Interviewer: An arginine juts from a helix of our target, a viral metagenome terminase, beside a hydrophobic patch.

The target reads: MDIAKLQEKLLKQNDWLFMKLSEQKKLVIDSAQTEHDYRIAVAIKVLELRSEGVPVTIISDITRGDKVIANLKLQRDIARGMSDSCNQAIQAIRASMSGLQSLISRDKEAMKLI

The starting minibinder reads: MSFEISIESLRRARRQFPDEIGDRLSDEEREEVGRMGELIIQHYEETGDFDVAASYAEVIAAIFLAADDGASPDEIRRRLRALRRVARRAQ

The two are predicted to dock like this:
Amino acid sequence: MDIAKLQEKLLKQNDWLFMKLSEQKKLVIDSAQTEHDYRIAVAIKVLELRSEGVPVTIISDITRGDKVIANLKLQRDIARGMSDSCNQAIQAIRASMSGLQSLISRDKEAMKLI
Amino acid sequence: MSFEISIESLRRARRQFPDEIGDRLSDEEREEVGRMGELIIQHYEETGDFDVAASYAEVIAAIFLAADDGASPDEIRRRLRALRRVARRAQ
């Protein structure tokens, strides 16, 4: 692949990196917010069950089976997965860009010998 | 999703804490927890500061669950540091 095509690929990877970096902030915030909401809902449920005299040995089971709690856990798990996926994409793009830069540098040095 | 926190549930949790924890904490530590809880609950009643009340609920529920699972005094004391941070936010 000639230098011009390698440079074009590098520019496209840079555009993708910028897009992923702009998405990352939102995904991190969403992950933090959904974790917060889940933790608060669990705490409220536990205190309510204790005040009603529910045996402590089943409080965790009742809390985990609660429809609202289960949905909040799902939303937290999804948001966490999306943030993790974005981080993995950023690392893959950075690795690709590093490889392209090395190939461009090698090919530029070869052109000097001609 | 919006949640409401019952003032009575928070006050009941505050009242139950000394007996639920027992000798895992000293008398002085149990009294400190009681004072922090009262401060936080009054702050919530006066200001509607949901975030501070929710943080209190989270820490207290976690302590109750840990105590129910047989947590050591040191584990409970570590969680008191979080409770002290919440109380400072109520001032």

How do they meet?

Designer: Binder Glu20 and Asp68 form salt bridges with that arginine, Arg50, while the binder's third helix covers the patch. Every structure and outcome here, however plausible, is computed rather than measured.

Interviewer: On the binder, take isoleucine 5 to leucine and glutamate 20 to leucine. The originals contact target Ile44 and Arg50, respectively. This candidate binds about like the start: true or false?

Designer: False; predicted binding is worse, with no reliable placement. Losing the salt bridge may contribute.

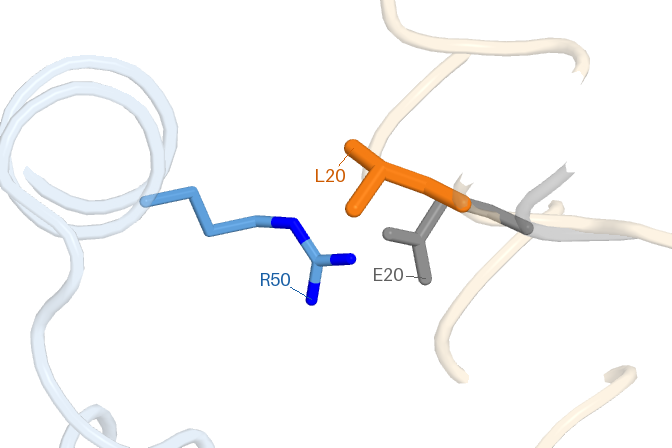
Glutamate 20 to leucine overlaid on the earlier pose near target Arg50, with the old side chain gray, the new orange and target residues blue. Each close-up shows one of several predicted models, with close polar atoms joined by dashes; the discussion ignores those that don't recur across predictions.

Interviewer: Phe64 rests against target Leu47 and Arg50, Leu65 against Val46. Do phenylalanine 64 to leucine and leucine 65 to methionine make the binder stickier?

Designer: No, about equally sticky, as modelled. Both stay hydrophobic, retaining Arg50 and Val46, which may suffice. The start remains the current lead.

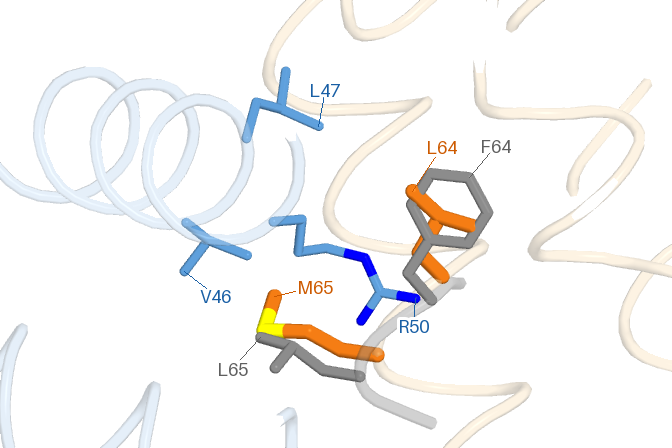
Phenylalanine 64 to leucine and leucine 65 to methionine, with target Val46, Leu47 and Arg50.

Interviewer: Phe50 grazes target Ile40, and Ala54 packs there. True or false: phenylalanine 50 to leucine with alanine 54 to proline changes little.

Designer: False; predicted binding deteriorates and placement becomes uncertain. Proline may disturb the helix.

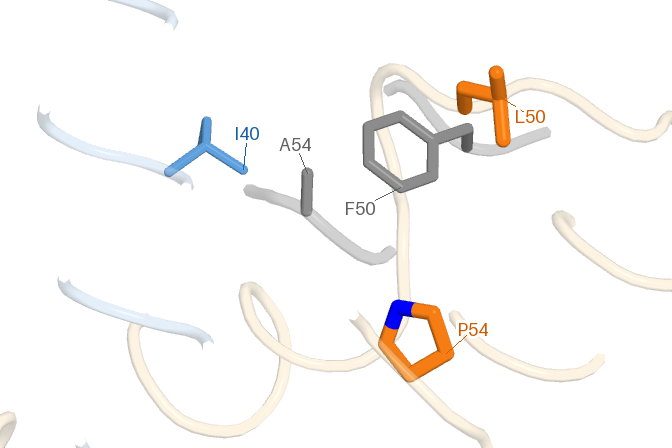
Alanine 54 to proline and phenylalanine 50 to leucine, overlaid near target Ile40.

Interviewer: What happens if phenylalanine 50 to leucine instead accompanies phenylalanine 64 to asparagine, beside target Leu47 and Arg50?

Designer: Computed binding weakens, without a convincing pose. Polar asparagine probably covers Leu47 poorly, though the other mutation could contribute.

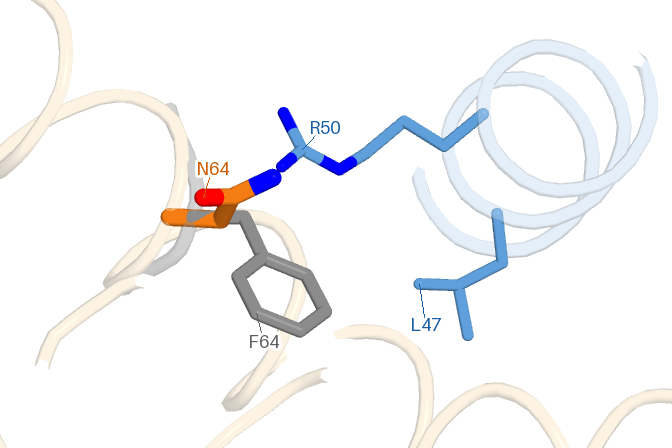
Phenylalanine 64 to asparagine, overlaid near target Leu47 and Arg50.

Interviewer: Would phenylalanine 3 to leucine with alanine 54 to glycine bind less well? Phe3 touches target Ala41 and Ile44; Ala54 touches Ile40.

Designer: No, about as well in the prediction, so neither is kept. Leu3 reaches target Asp37, Ile40 and Ala41, perhaps offsetting glycine's faint contact.

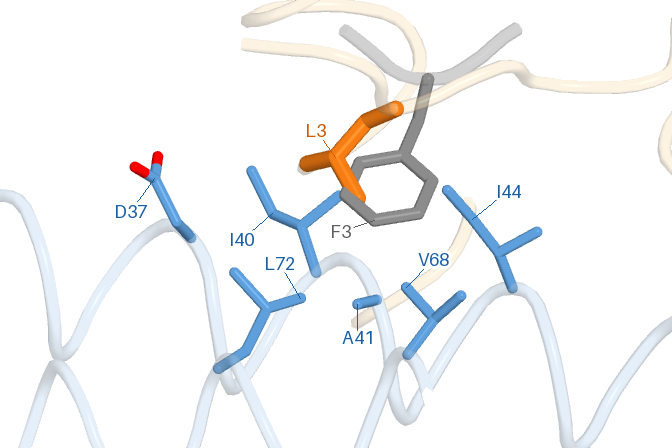
Phenylalanine 3 to leucine, with target Asp37, Ile40, Ala41 and Ile44.

Interviewer: Categorise phenylalanine 50 to tyrosine, alanine 57 to valine and glutamate 58 to leucine. Phe50 skims target Ile40, Ala57 skims Ala43 and Leu47, and Glu58 pairs with Arg39.

Designer: Affinity-enhancing, by prediction; this becomes the current lead. Tyr50 meets target Ile40, Val57 meets Ala43 and Ile44, and Leu58 meets Arg39 and Ile40. Added hydrophobic packing plausibly outweighs the lost salt bridge.

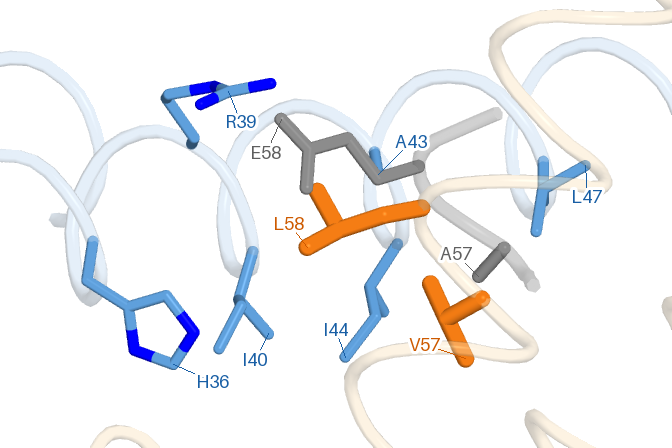
Glutamate 58 to leucine and alanine 57 to valine, with target Arg39, Ile40, Ala43 and Ile44.

Interviewer: Consider serine 2 to glutamine, alanine 13 to tyrosine, alanine 54 to tryptophan and aspartate 68 to leucine. Ser2 brushes target Gln33 and Asp37, Ala13 brushes Leu47, Ala54 meets Ile40, and Asp68 holds Arg50 and Val56. Binding stays about equal: true?

Designer: False; it is predicted to be far worse, with no dependable pose. Large rings replacing alanines may crowd the interface.

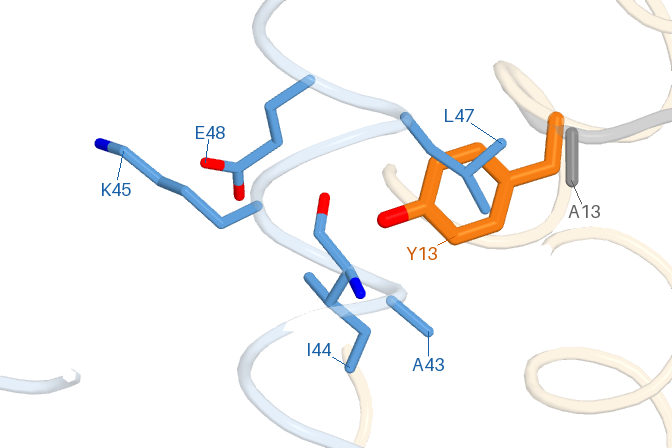
Alanine 13 to tyrosine, overlaid near target Ile44, Leu47 and Glu48.

Interviewer: Is glutamine 16 to leucine with aspartate 74 to alanine stickier? Gln16 hydrogen-bonds to target Leu47's backbone and touches Ser51; Asp74 has no steady contact.

Designer: Yes, stickier as computed, and both carry forward. Leu16 lies across target Leu47, Arg50 and Ser51, making its nonpolar packing the likelier cause, since Ala74 stays unengaged.

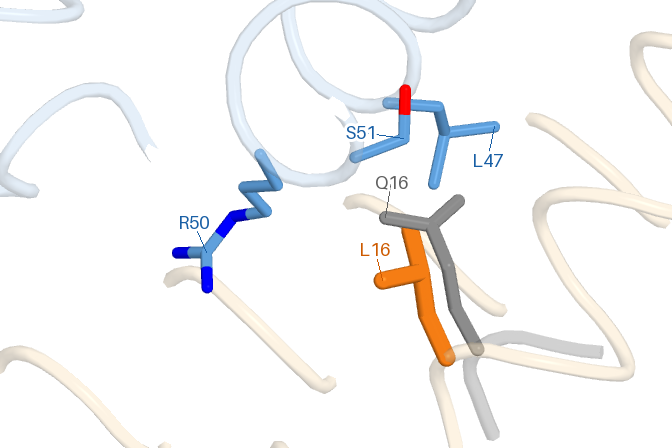
Glutamine 16 to leucine, with target Leu47, Arg50 and Ser51.

Interviewer: In the binder's loop, Phe3 now contacts target Asp37, Ile40, Ala41, Ile44 and Leu72; helical Ser9 grazes Ile44 and Leu47. True or false: phenylalanine 3 to lysine with serine 9 to threonine matters little.

Designer: False; modelled binding improves, and both stay. Lys3 lets go, Thr9 packs against target Ile44, and binder Tyr50 trades Ile40 for a hydrogen bond to His36. Threonine's extra methyl and that bond may compensate.

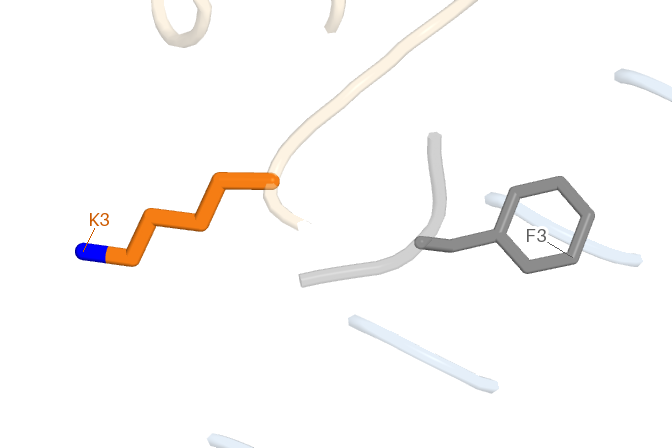
Phenylalanine 3 to lysine, with the old binder overlaid on the new pose.

Interviewer: What happens with threonine 9 to phenylalanine, at target Ile44, plus leucine 58 to alanine, at Arg39 and Ile40?

Designer: Expected binding gets much weaker, and docking is uncertain. The ring may not fit, while alanine probably leaves a gap.

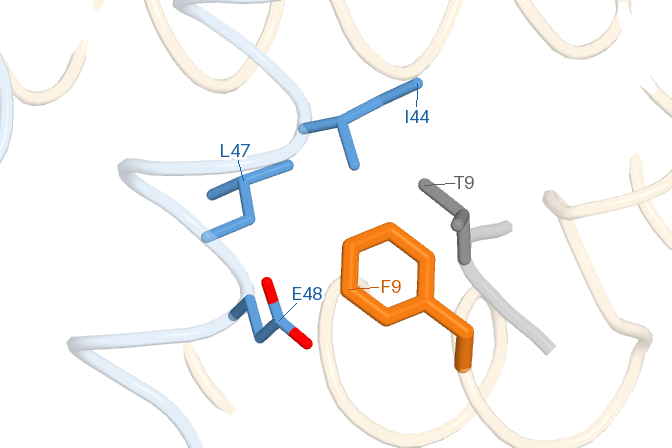
Threonine 9 to phenylalanine, with target Ile44, Leu47 and Glu48.

Interviewer: Would valine 59 to lysine with isoleucine 60 to threonine bind less well? Val59 lacks lasting contact; Ile60 just reaches target Leu47.

Designer: No, it is predicted to bind better, becoming the current lead. Neither position gains contacts. Binder Ala61 regains target Leu47, while Phe64 and Asp68 release Arg50. The contacts don't explain the gain.

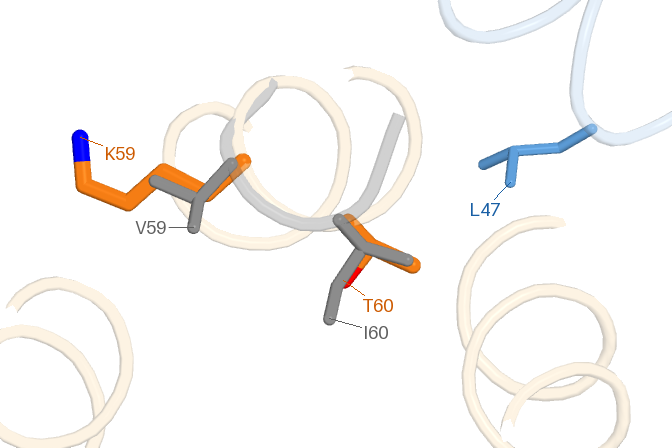
Isoleucine 60 to threonine and valine 59 to lysine, with target Leu47.

Interviewer: Categorise leucine 16 to isoleucine, arginine 24 to tyrosine, the binder's isoleucine 40 to valine and phenylalanine 64 to isoleucine. Leu16 spans target Leu47, Arg50 and Ser51, Phe64 meets Leu47, and the others lack steady contacts.

Designer: Predicted to enhance affinity; all are kept. Ile16 retains those partners, Ile64 makes only glancing contact, and binder Ala61 adds target Val46. The helices may seat better, but no single mutation can take credit.

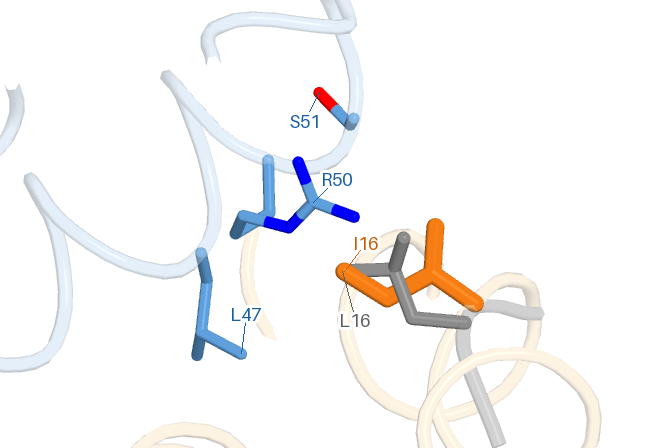
Leucine 16 to isoleucine, with target Leu47, Arg50 and Ser51.

Interviewer: Take arginine 12 to histidine, isoleucine 64 to methionine and aspartate 68 to leucine. Arg12 lines target Leu47 and Glu48 and hydrogen-bonds to Ser51; Ile64 skims Leu47 and Arg50; Asp68 touches Val56. This matches the current lead: true?

Designer: False; computed binding is far worse. Met64 and Leu68 pack against those same neighbours, but His12 only touches Ser51, without the bond. Arginine's reach is probably missed.

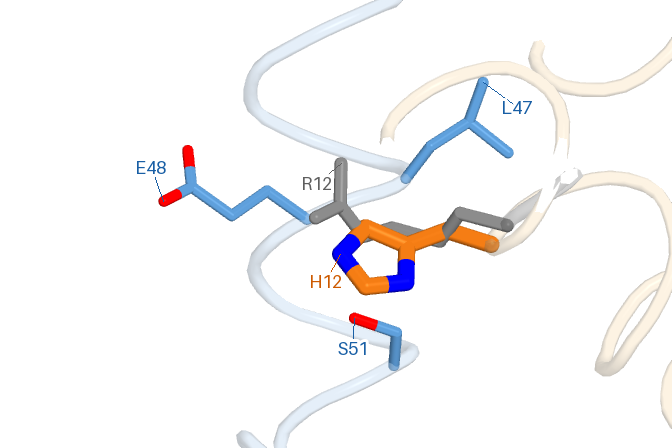
Arginine 12 to histidine, with target Leu47, Glu48 and Ser51.

Interviewer: Glu20 pairs with target Arg50; Val57 sits against Ala43 and Leu47. Do glutamate 20 to aspartate and valine 57 to tryptophan add stickiness?

Designer: No, the candidate is modelled as much less sticky, with no settled placement. Aspartate may fall short, and tryptophan may be too bulky.

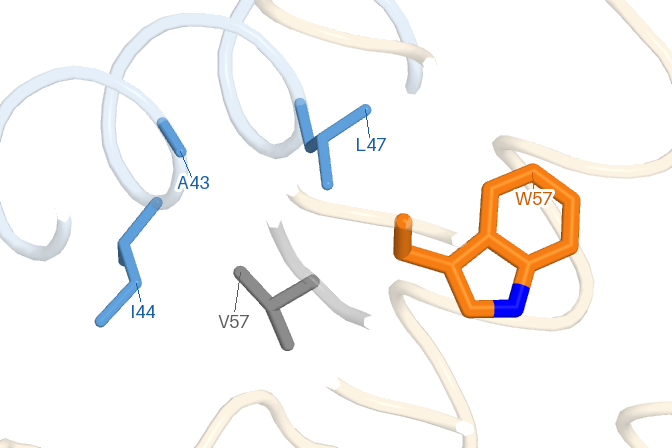
Valine 57 to tryptophan, with target Ala43, Ile44 and Leu47.

Interviewer: True or false: isoleucine 16 to arginine, glutamate 20 to glutamine and alanine 61 to threonine change little. Ile16 and Glu20 both contact target Arg50; Ala61 nestles among Ala43, Val46 and Leu47.

Designer: False; predicted binding deteriorates sharply. The binder shifts, with Arg16 at target Phe18 and Thr61 at Asn14 and Phe18. Repulsion from Arg50, the lost salt bridge or crowding could be responsible.

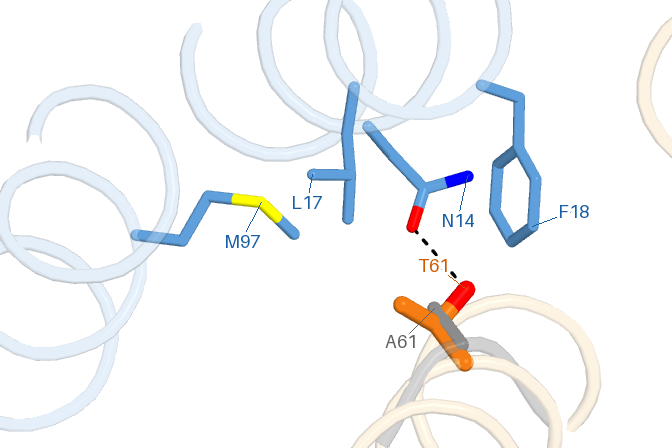
Alanine 61 to threonine near target Asn14 and Phe18, with the old binder overlaid.

Interviewer: What happens with arginine 15 to glutamate and leucine 58 to valine? Arg15 brushes target Ser51; Leu58 covers Arg39 and Ile40.

Designer: Expected binding weakens. Glu15 has no steady partner, and Val58 keeps only Ile40, apparently too short for Arg39.

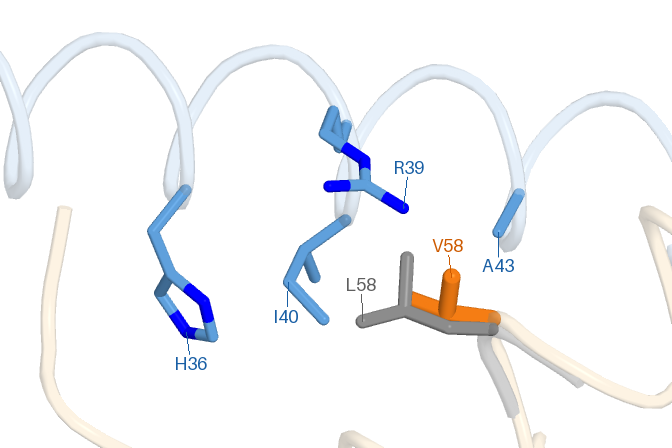
Leucine 58 to valine, with target Arg39 and Ile40.

Interviewer: Would arginine 12 to phenylalanine with valine 57 to methionine bind less well? Both originals touch target Leu47, and Arg12 bonds to Ser51.

Designer: Yes, far less well by prediction, with no trustworthy pose. Phenylalanine cannot make that hydrogen bond, and methionine may overfill valine's space.

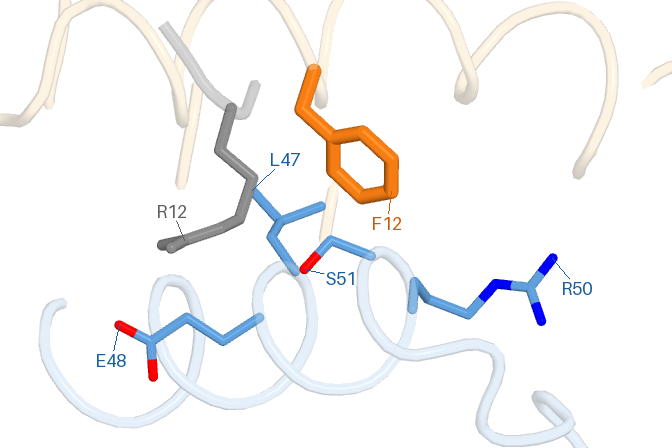
Arginine 12 to phenylalanine, with target Leu47, Glu48 and Ser51.

Interviewer: Categorise isoleucine 16 to aspartate, tyrosine 50 to phenylalanine, alanine 53 to leucine and alanine 74 to aspartate. Ile16 covers target Leu47, Arg50 and Ser51, Tyr50 bonds to His36, and neither alanine engages.

Designer: Strongly affinity-reducing, as computed. The pose changes: Asp16 disengages and Phe50 meets target Gln7, Glu8 and Leu11. A charge beside Leu47 and the missing hydroxyl plausibly undermine the original fit.

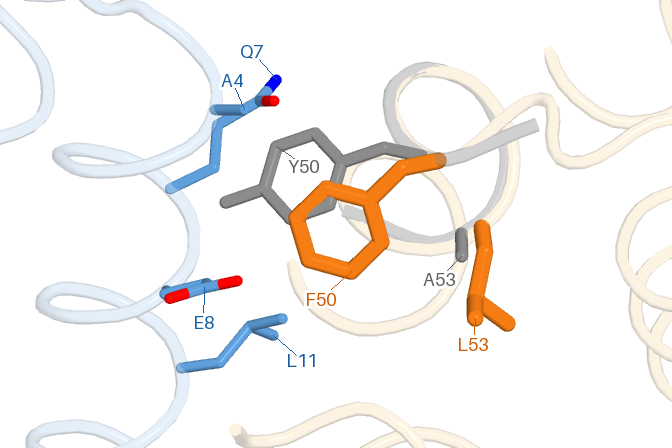
Tyrosine 50 to phenylalanine and alanine 53 to leucine near target Gln7, Glu8 and Leu11, with the old binder overlaid.

Interviewer: Which design is best overall?

Designer: The candidate that introduced Ile16, Tyr24, Val40 and Ile64, predicted to bind far better than the start, with a confidently modelled interface.

It reads: MSKEISIETLRRARRIFPDEIGDYLSDEEREEVGRMGELVIQHYEETGDYDVAASYVLKTAAIILAADDGASPAEIRRRLRALRRVARRAQ

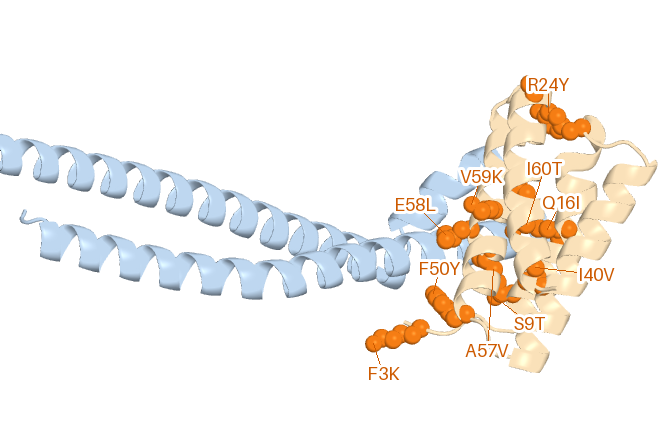
The final complex, target pale blue and binder pale orange, with side chains changed from the start as orange spheres.

Interviewer: What does this target want?

Designer: The predictions favor hydrophobic cover from target Ile40 to Leu47, sized to fit. On the binder's third helix, that means Val57 and small Ala61 against Ala43 and Leu47, longer Leu58 across Arg39 and Ile40, and Leu65 at Val46. On the first, it means compact Thr9 at Ile44, with Ala13 and an aliphatic residue at 16 against Leu47.

Around that core, they favor binder Arg12 hydrogen-bonding to target Ser51, Glu20 pairing with Arg50, and Tyr50 bonding to His36. They disfavor bulky rings at binder positions 9, 13, 54 and 57, charge at 16, shortening at 58 and proline at 54, though these are inferences from mutations made in groups.